# Fitting a nanobody to an acidic, helical phage protein

Carboxylates are costly to bury: a binder that strips away their water must offer hydrogen bonds or countercharges in return. That was the problem posed by this phage protein from Menderavirus, whose largely helical site mixed aspartates and glutamates with amides and a few hydrophobic side chains. The structures and binding effects described here were model predictions, and experiments might show otherwise.

Target sequence, possibly one domain of the protein: MFKISQDSLDELQYKVAIAIDEPDLQESYGVTEDDLLSFEHKLDRDQREFMMNEKEFQFTYGELSNSLDQNYDNWKLSGCTDSKKFYQKLKRTINDLEKYGEEHGYEKGE

Starting nanobody: QVQLVESGGGLVQPGRSLRLSCAASGYTRELYYVAWYRQAPGKQRELVASIVGKRRIEYADSVKGRFTISRDNGKNTVYLQMNSLKPEDTAVYYCNVYYDRYWGQGTQVTVSS

This is the structural model for those sequences.
Amino acid sequence: MFKISQDSLDELQYKVAIAIDEPDLQESYGVTEDDLLSFEHKLDRDQREFMMNEKEFQFTYGELSNSLDQNYDNWKLSGCTDSKKFYQKLKRTINDLEKYGEEHGYEKGE
Amino acid sequence: QVQLVESGGGLVQPGRSLRLSCAASGYTRELYYVAWYRQAPGKQRELVASIVGKRRIEYADSVKGRFTISRDNGKNTVYLQMNSLKPEDTAVYYCNVYYDRYWGQGTQVTVSS
Repeated sequence: MFKISQDSLDELQYKVAIAIDEPDLQESYGVTEDDLLSFEHKLDRDQREFMMNEKEFQFTYGELSNSLDQNYDNWKLSGCTDSKKFYQKLKRTINDLEKYGEEHGYEKGE
Repeated sequence: QVQLVESGGGLVQPGRSLRLSCAASGYTRELYYVAWYRQAPGKQRELVASIVGKRRIEYADSVKGRFTISRDNGKNTVYLQMNSLKPEDTAVYYCNVYYDRYWGQGTQVTVSS
């Protein structure tokens, strides 16, 4: 079971919802629309524990890493303290994803 | 295809209020991420306010307490209520949905005597 904070889960749900409509993003992760719809349904249970296959892991790691960088920029460039707080939560989530990937023998992708 | 149209900008005196609106068309999913950014001449675009998902709302520290972001998913519209406006709020304000993907053309807000 991967355990996630509610704020990071909310972000992941947003990222999945966007990717369902973005074929170029799907191709970059090697996922189909059906893969993402299945993942969305798993996440819509609003449970902070779930299992990921390797495609779901690579998508989650990649998209939440992008969110981490953006929240750093919002904190540093826009002076947004709320973004600092979320950056710190995302950093913990990324660390936990790295452990989950190691436990399951998953590649992080590119 | 996807279009965002901002409105409600203008010239106002310090201490006054404005309400910005952003109508999204051609966007068929819920407005799960919505944000307002602003850019003053010669400066980088900066986050003003965002709503992510159902409950995560963020504000730049410089506007917290004065500005309120909201959305109406039934109308595919994002709002920014700007109270107690200051000259330093002068900028072009941009609506953003689907983080980094869809941007409006911007609406000018000028706060001056």

Numbering runs sequentially along each chain, without an antibody scheme. Each mutant was built on, and compared with, the best design so far, called the incumbent.

## CDR1 and CDR3 across the target's helices

The first mutant was Y32P+V97Y. In CDR1, Tyr32 had rested against the target's Tyr14, while Val97 in CDR3 had no lasting contact. Predicted binding became much tighter, and this became the incumbent. In a shifted pose, Pro32 touched the target's Tyr14 and Ile18, and Tyr97 covered Ile18 and hydrogen-bonded to Glu22. A tyrosine plausibly suited this meeting of hydrocarbon and carboxylate, though the two changes could not be credited separately.

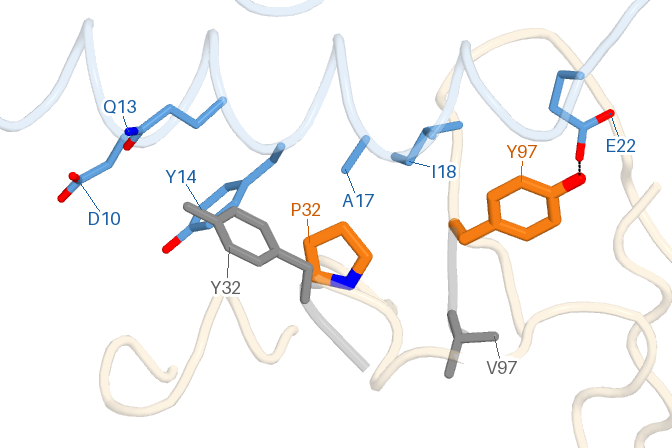
Y32P+V97Y near the target's Tyr14, Ile18 and Glu22, with old side chains gray, new ones orange and target residues blue. The close-ups each come from a single predicted structure, whose polar contacts are dashed; the text counts only contacts that most of the models share.

Y97N+Y102N replaced two CDR3 tyrosines that both touched the target's Glu22. This mutant was predicted to bind far more weakly. The pose moved, Asn97 hydrogen-bonded to the target's Tyr14, and Asn102 found no regular partner. The short amides probably could not cover what the rings had.

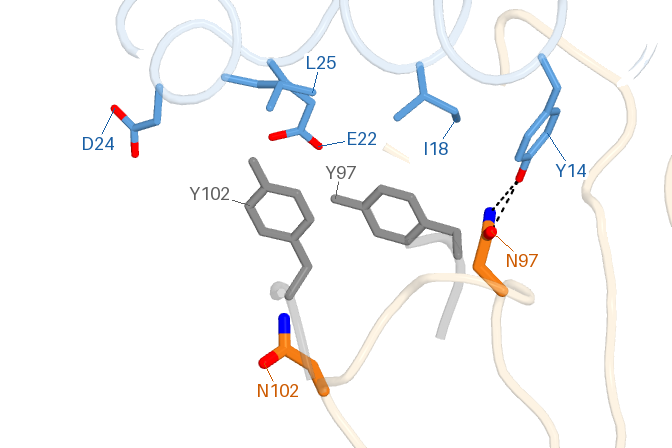
Y97N+Y102N with the target's Tyr14, Ile18 and Glu22.

In CDR1, Y27N+Y33Q removed a ring lying against the target's Asp21 and a hydrogen bond to its Gln70. Much weaker binding was predicted. The model could not place the nanobody reliably, so any structural explanation would be a guess.

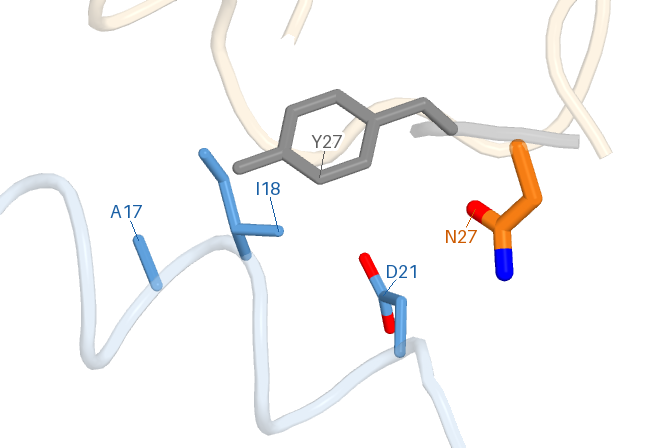
Y27N beside the target's Ala17, Ile18 and Asp21.

Y98G+Y99F altered the middle of CDR3. Tyr98 had touched the target's Leu25 and Asn66 and hydrogen-bonded to Glu63; Tyr99 had lain along Asn66, Asp69 and Gln70, bonding to Asp73. The pair was predicted to bind far more weakly. Gly98 only grazed the target's Ile18, and Phe99 moved against it too. Neither had a hydroxyl to offer the carboxylates, which likely contributed.

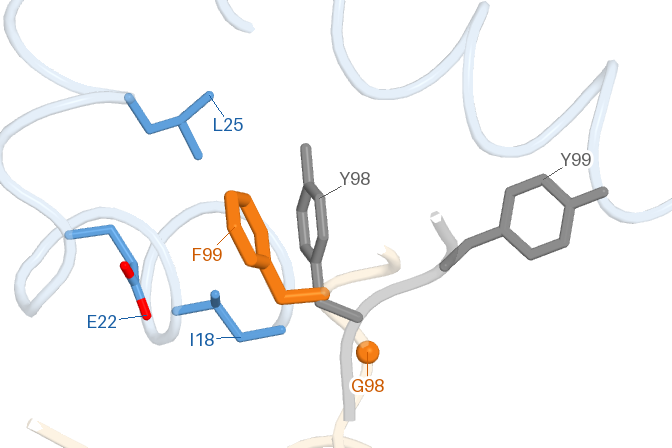
Y98G+Y99F with the target's Ile18, Glu22 and Leu25, the old binder superposed on the new pose.

Next came D100F+Y102W, also in CDR3, where Asp100 had no persistent partner and Tyr102 leaned on the target's Glu22. Predicted binding weakened sharply. No trustworthy pose emerged to show whether either bulky ring was responsible.

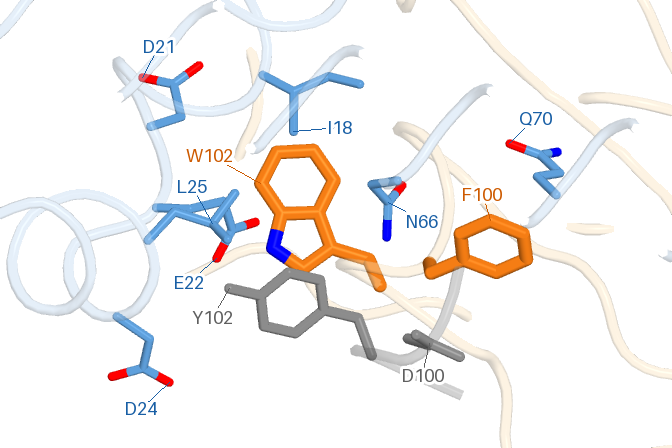
D100F+Y102W superposed on the earlier design's pose, near the target's Glu22, Leu25, Asn66 and Gln70.

Y98K+R101W exchanged the tyrosine bonded to the target's Glu63 and an arginine touching its Leu25. The model predicted much weaker binding. Lys98 formed a salt bridge with the target's Glu22, while Trp101 made no lasting contact. The new ion pair apparently could not make up for the lost packing and hydrogen bond.

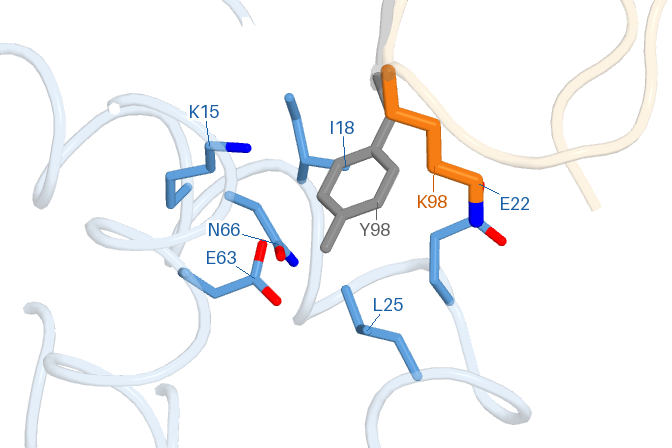
Y98K among the target's Glu22, Leu25, Glu63 and Asn66.

## CDR2 and the loops across from it

In R56K+Y102W, the outgoing CDR2 arginine had paired with the target's Glu11 and lain against Phe86, and Tyr102 had touched Glu22. This mutant was predicted to bind more weakly. Trp102 reached the target's Glu22 and Leu25, but Lys56 merely brushed Phe86 and lost the salt bridge. Keeping the charge had not preserved arginine's contacts.

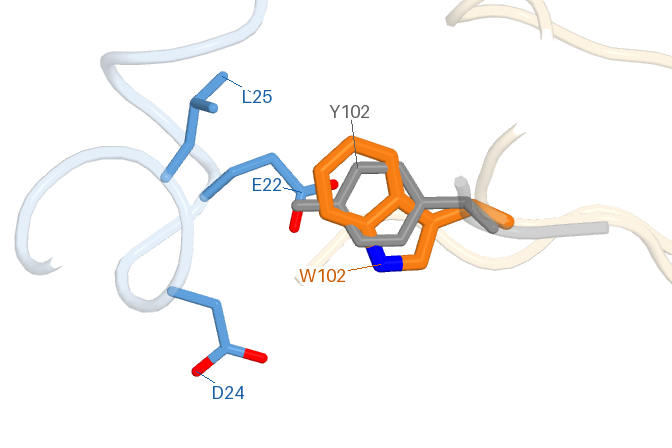
Y102W against the target's Glu22, Asp24 and Leu25.

V52L+E58Q lay wholly in CDR2. Val52 had touched the target's Tyr14, and Glu58 had sat against Cys80 and Asp82 while hydrogen-bonding to Ser83. Tighter binding was predicted, making this the incumbent. Leu52 extended to the target's Asp10, and Gln58 kept the Ser83 bond while adding one to Asn71. Longer reach and the removal of a negative charge beside Asp82 could both have helped.

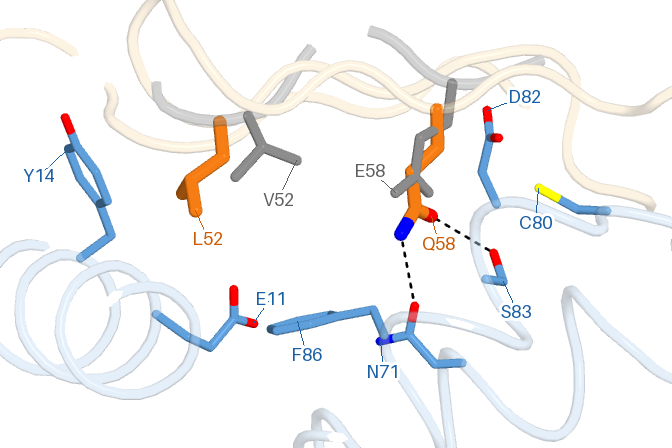
V52L+E58Q with the target's Tyr14, Asn71, Asp82 and Ser83.

G53Q+Y59F stayed in that loop, where Gly53 had no regular contact and Tyr59 bonded through its backbone to the target's Asp82. The mutant was predicted to bind more tightly and took over as incumbent. Phe59 kept the backbone bond and Gln53 gained no partner, so the contacts did not explain the improvement.

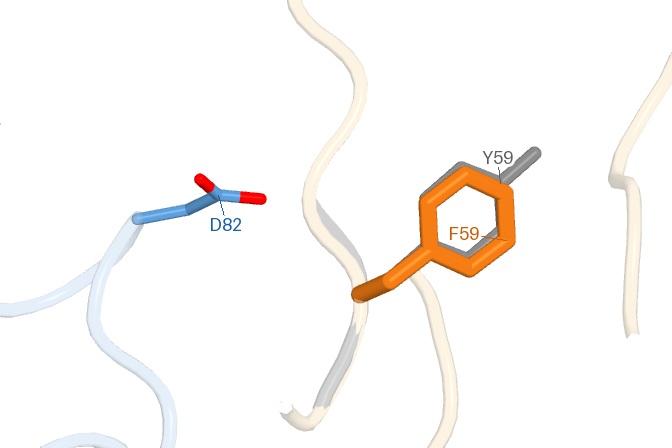
Y59F beside the target's Asp82.

With Y27F+Y98L, the changes fell on Tyr27, then against the target's Ile18 and Asp21, and Tyr98, which touched Leu25 and bonded to Glu63. Predicted binding was far weaker. Phe27 disengaged, and Leu98 settled against the target's Ile18 and Glu22 instead. Like glycine and lysine before it, leucine failed to hold Glu63, suggesting that tyrosine's reach and hydroxyl mattered.

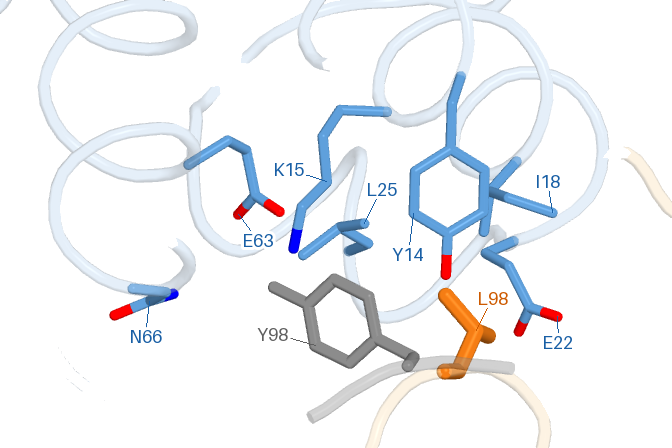
Y98L with the target's Ile18, Glu22, Leu25 and Glu63.

R56I+D100P replaced the still unpartnered Asp100 and the arginine that engaged the target's Glu11, Phe86 and Asp7 backbone. This pair was predicted to bind more tightly and became the incumbent. Ile56 nestled against the target's Asp7 and Phe86, the binder's Arg55 gained a salt bridge to Asp7, and Pro100 grazed the target's Asn66. The Glu11 salt bridge was thus dispensable here. Hydrophobic packing may have compensated, or proline may have stiffened CDR3 while removing an acid.

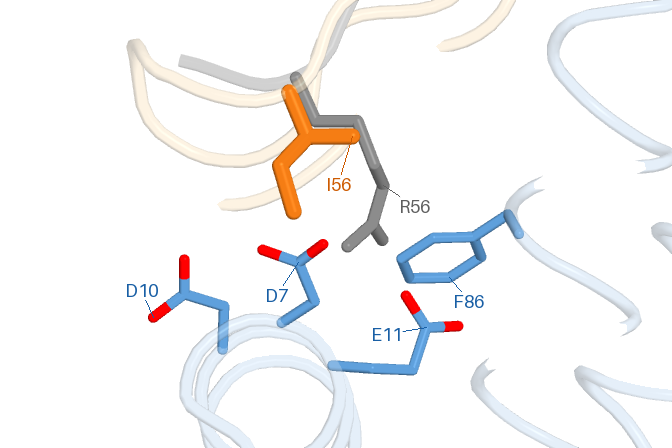
R56I among the target's Asp7, Asp10, Glu11 and Phe86.

L52D+Y97V paired a CDR2 change with a return to the original valine. Leu52 had contacted the target's Asp10, Glu11 and Tyr14; Tyr97 had engaged Tyr14, Ile18 and Glu22. Far weaker binding was predicted, with no reliable pose. An aspartate beside two target acids would be expected to repel them, and valine lacked the ring and hydroxyl.

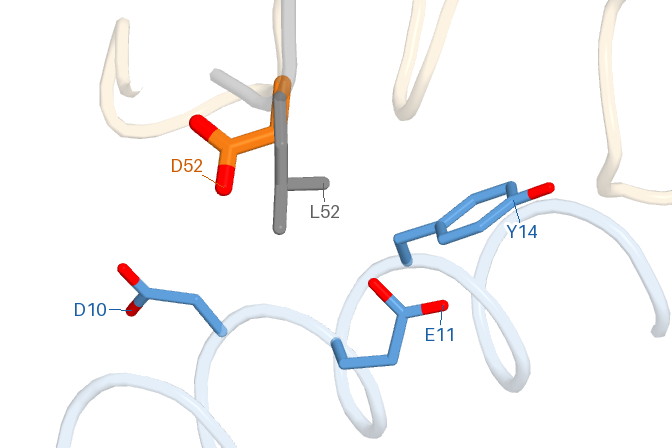
L52D superposed on the earlier design's pose, beside the target's Asp10, Glu11 and Tyr14.

## From the Asp21 edge to Gln70 and Phe86

Y27H+Y99Q took out two tyrosines. Tyr27 had bonded to the target's Ala17 backbone and touched Asp21, while Tyr99 had lain against Gln70 and bonded to Asp73 and, through its backbone, Asn66. The mutant was predicted to bind much more weakly. His27 lost contact and Gln99 only leaned on the target's Asn66; both were probably too short to bridge the old gaps.

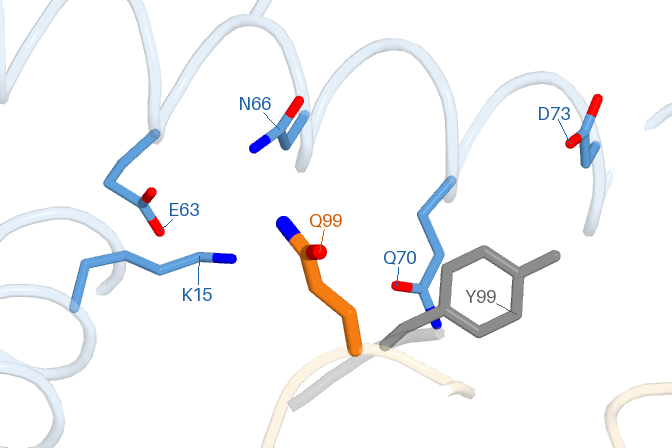
Y99Q near the target's Asn66, Gln70 and Asp73.

In CDR1, R29H+Y33R changed an arginine paired with the target's Glu40 and a tyrosine that touched Tyr14 and bonded to Gln70. Predicted binding fell steeply. His29 only skimmed the target's Asp21, while Arg33 stayed against Tyr14 and paired with Glu11. That salt bridge seemingly did not repay the links lost to Glu40 and Gln70.

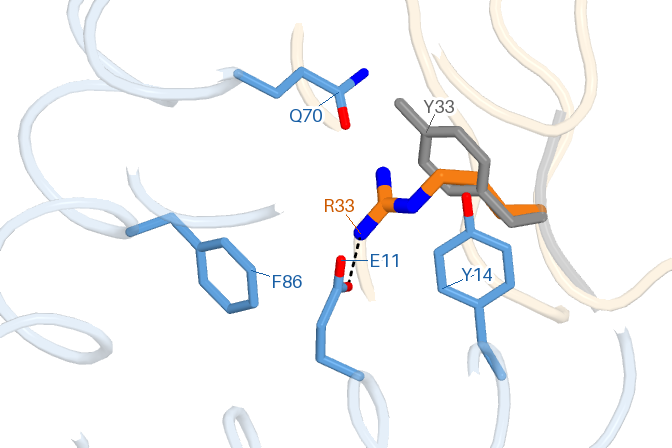
Y33R with the target's Glu11, Tyr14 and Gln70.

Y27F+Y33W substituted other aromatics for the tyrosines bonded to the target's Ala17 backbone and Gln70. Weaker binding was predicted. Phe27 this time lay against the target's Ala17, Ile18 and Asp21, and Trp33 against Tyr14 and Gln70. Packing survived but neither hydrogen bond did, which pointed to the hydroxyls.

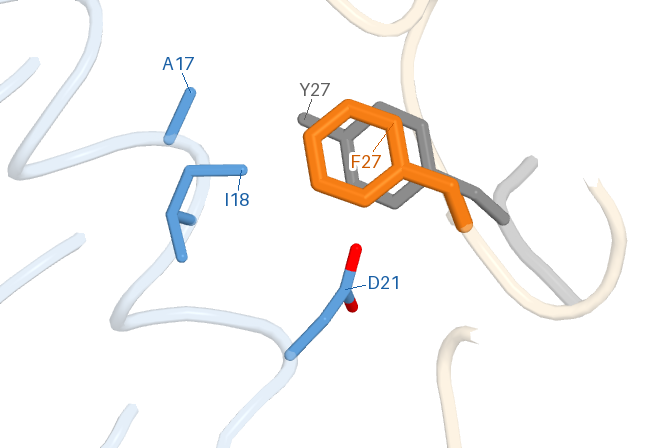
Y27F against the target's Ala17, Ile18 and Asp21.

Y27A+I56L trimmed the ring beside the target's Asp21 and reshaped the side chain against its Asp7 and Phe86. This was predicted to bind more weakly. Ala27 fell out of contact, Leu56 left Phe86, and the binder's Arg55 lost its bridge to Asp7. Isoleucine's branching may have mattered, although the missing tyrosine confounded that reading.

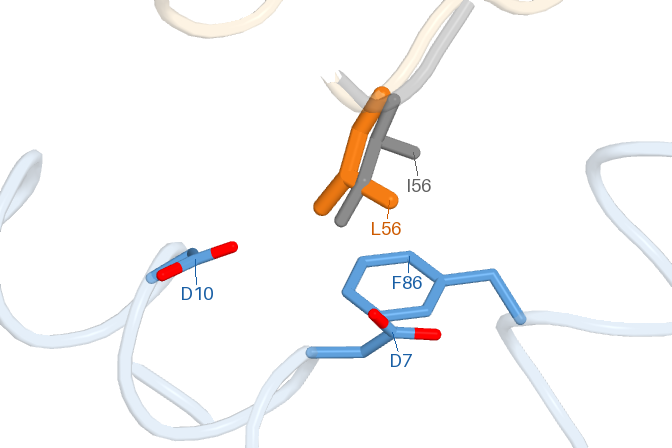
I56L near the target's Asp7, Asp10 and Phe86.

In I57L+Y97R, Ile57 of CDR2 had scarcely reached the target's Asp82, whereas Tyr97 had engaged Tyr14, Ile18 and Glu22. The prediction was for weaker binding. Leu57 remained marginal, and Arg97 paired with Glu22 but gave up the other contacts. The binder's Ile56 also lost its packing. Charge alone seemed a poor substitute for the ring.

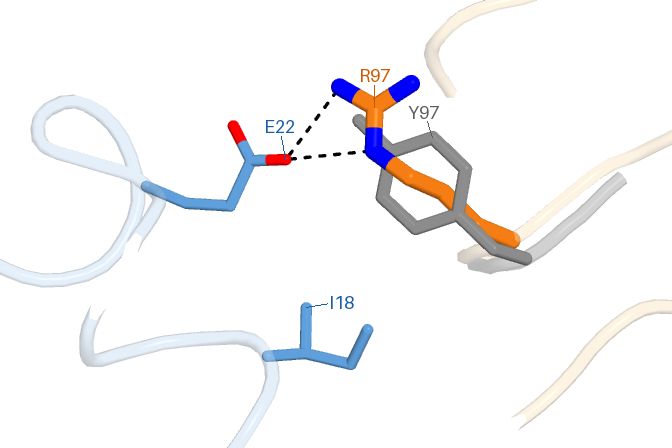
Y97R with the target's Ile18 and Glu22.

R29K+Y33L revisited the arginine paired with the target's Glu40 and the tyrosine spanning its Tyr14 and Gln70. It was predicted to bind far more weakly. Lys29 kept the salt bridge and Leu33 still touched Tyr14, leaving the lost ring and Gln70 bond as the likeliest causes.

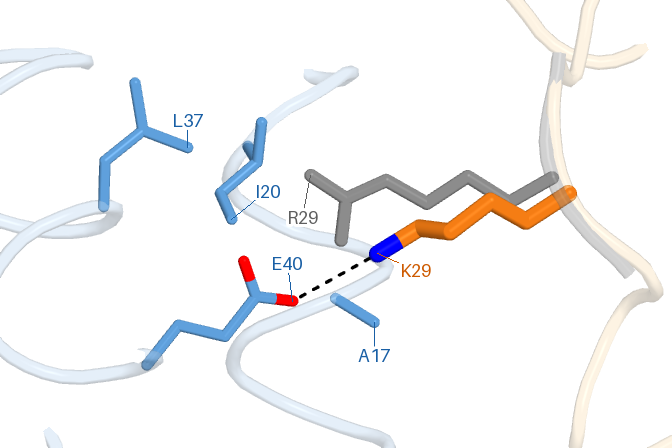
R29K with the target's Ala17, Ile20, Leu37 and Glu40.

Y27H+Y99E again replaced the tyrosines bonded to the target's Ala17 backbone and Asp73. Much weaker binding was predicted. His27 again disengaged, and Glu99 touched the target's Gln70 without bonding to Asp73. Repulsion was possible, but the neutral glutamine had also fared badly, suggesting that the missing tyrosines mattered more.

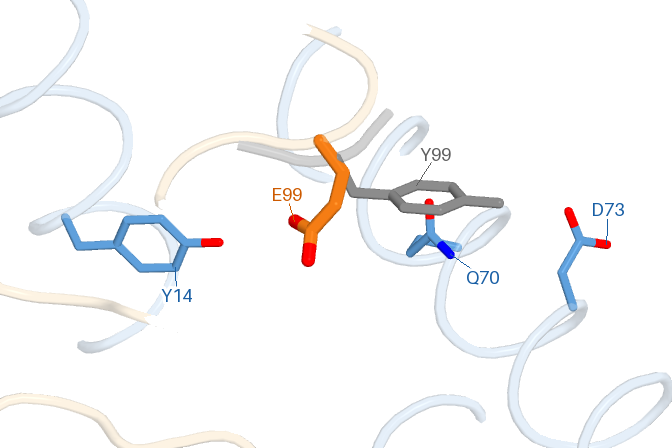
Y99E near the target's Tyr14, Gln70 and Asp73.

## The whole interface

The best design carried Y32P+V52L+G53Q+R56I+E58Q+Y59F+V97Y+D100P. It had a confidently modelled interface and was predicted to bind far more tightly than the starting nanobody.

Final sequence: QVQLVESGGGLVQPGRSLRLSCAASGYTRELPYVAWYRQAPGKQRELVASILQKRIIQFADSVKGRFTISRDNGKNTVYLQMNSLKPEDTAVYYCNYYYPRYWGQGTQVTVSS

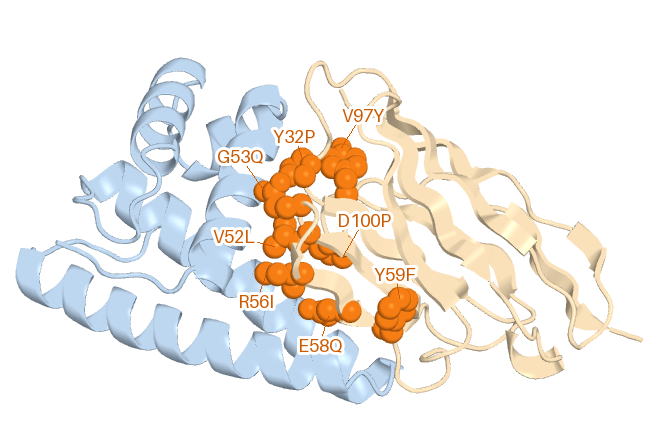
The final complex, with the target pale blue, the binder pale orange and side chains that differ from the start as orange spheres.

The predictions favored tyrosines that could pack and hydrogen-bond at once. Binder positions 27, 33, 97, 98, 99 and 102 bonded, respectively, to the target's Ala17 backbone, Gln70, Glu22, Glu63, Asp73 and Glu22. They also favored nonpolar binder residues against the target's hydrophobic ones: Pro32 at Tyr14 and Ile18, Leu52 at Tyr14, and Ile56 at Phe86. A neutral amide suited binder position 58, beside the target's Asn71, Asp82 and Ser83.

The binder's Arg29, Arg55 and Lys64 supplied countercharges for the target's Glu40, Asp7 and Asp10, and Asp82, respectively. Unchanged framework residues Tyr37, Glu46, Leu47 and Asp61 held the target's stretch from Gln70 to Thr81.

Because changes always came in pairs, individual preferences remained inferences. Even so, the predictions argued against placing acids beside the target's carboxylates, shrinking the interface tyrosines or stripping their hydroxyls, and trading those rings for salt bridges simply because the surface was acidic.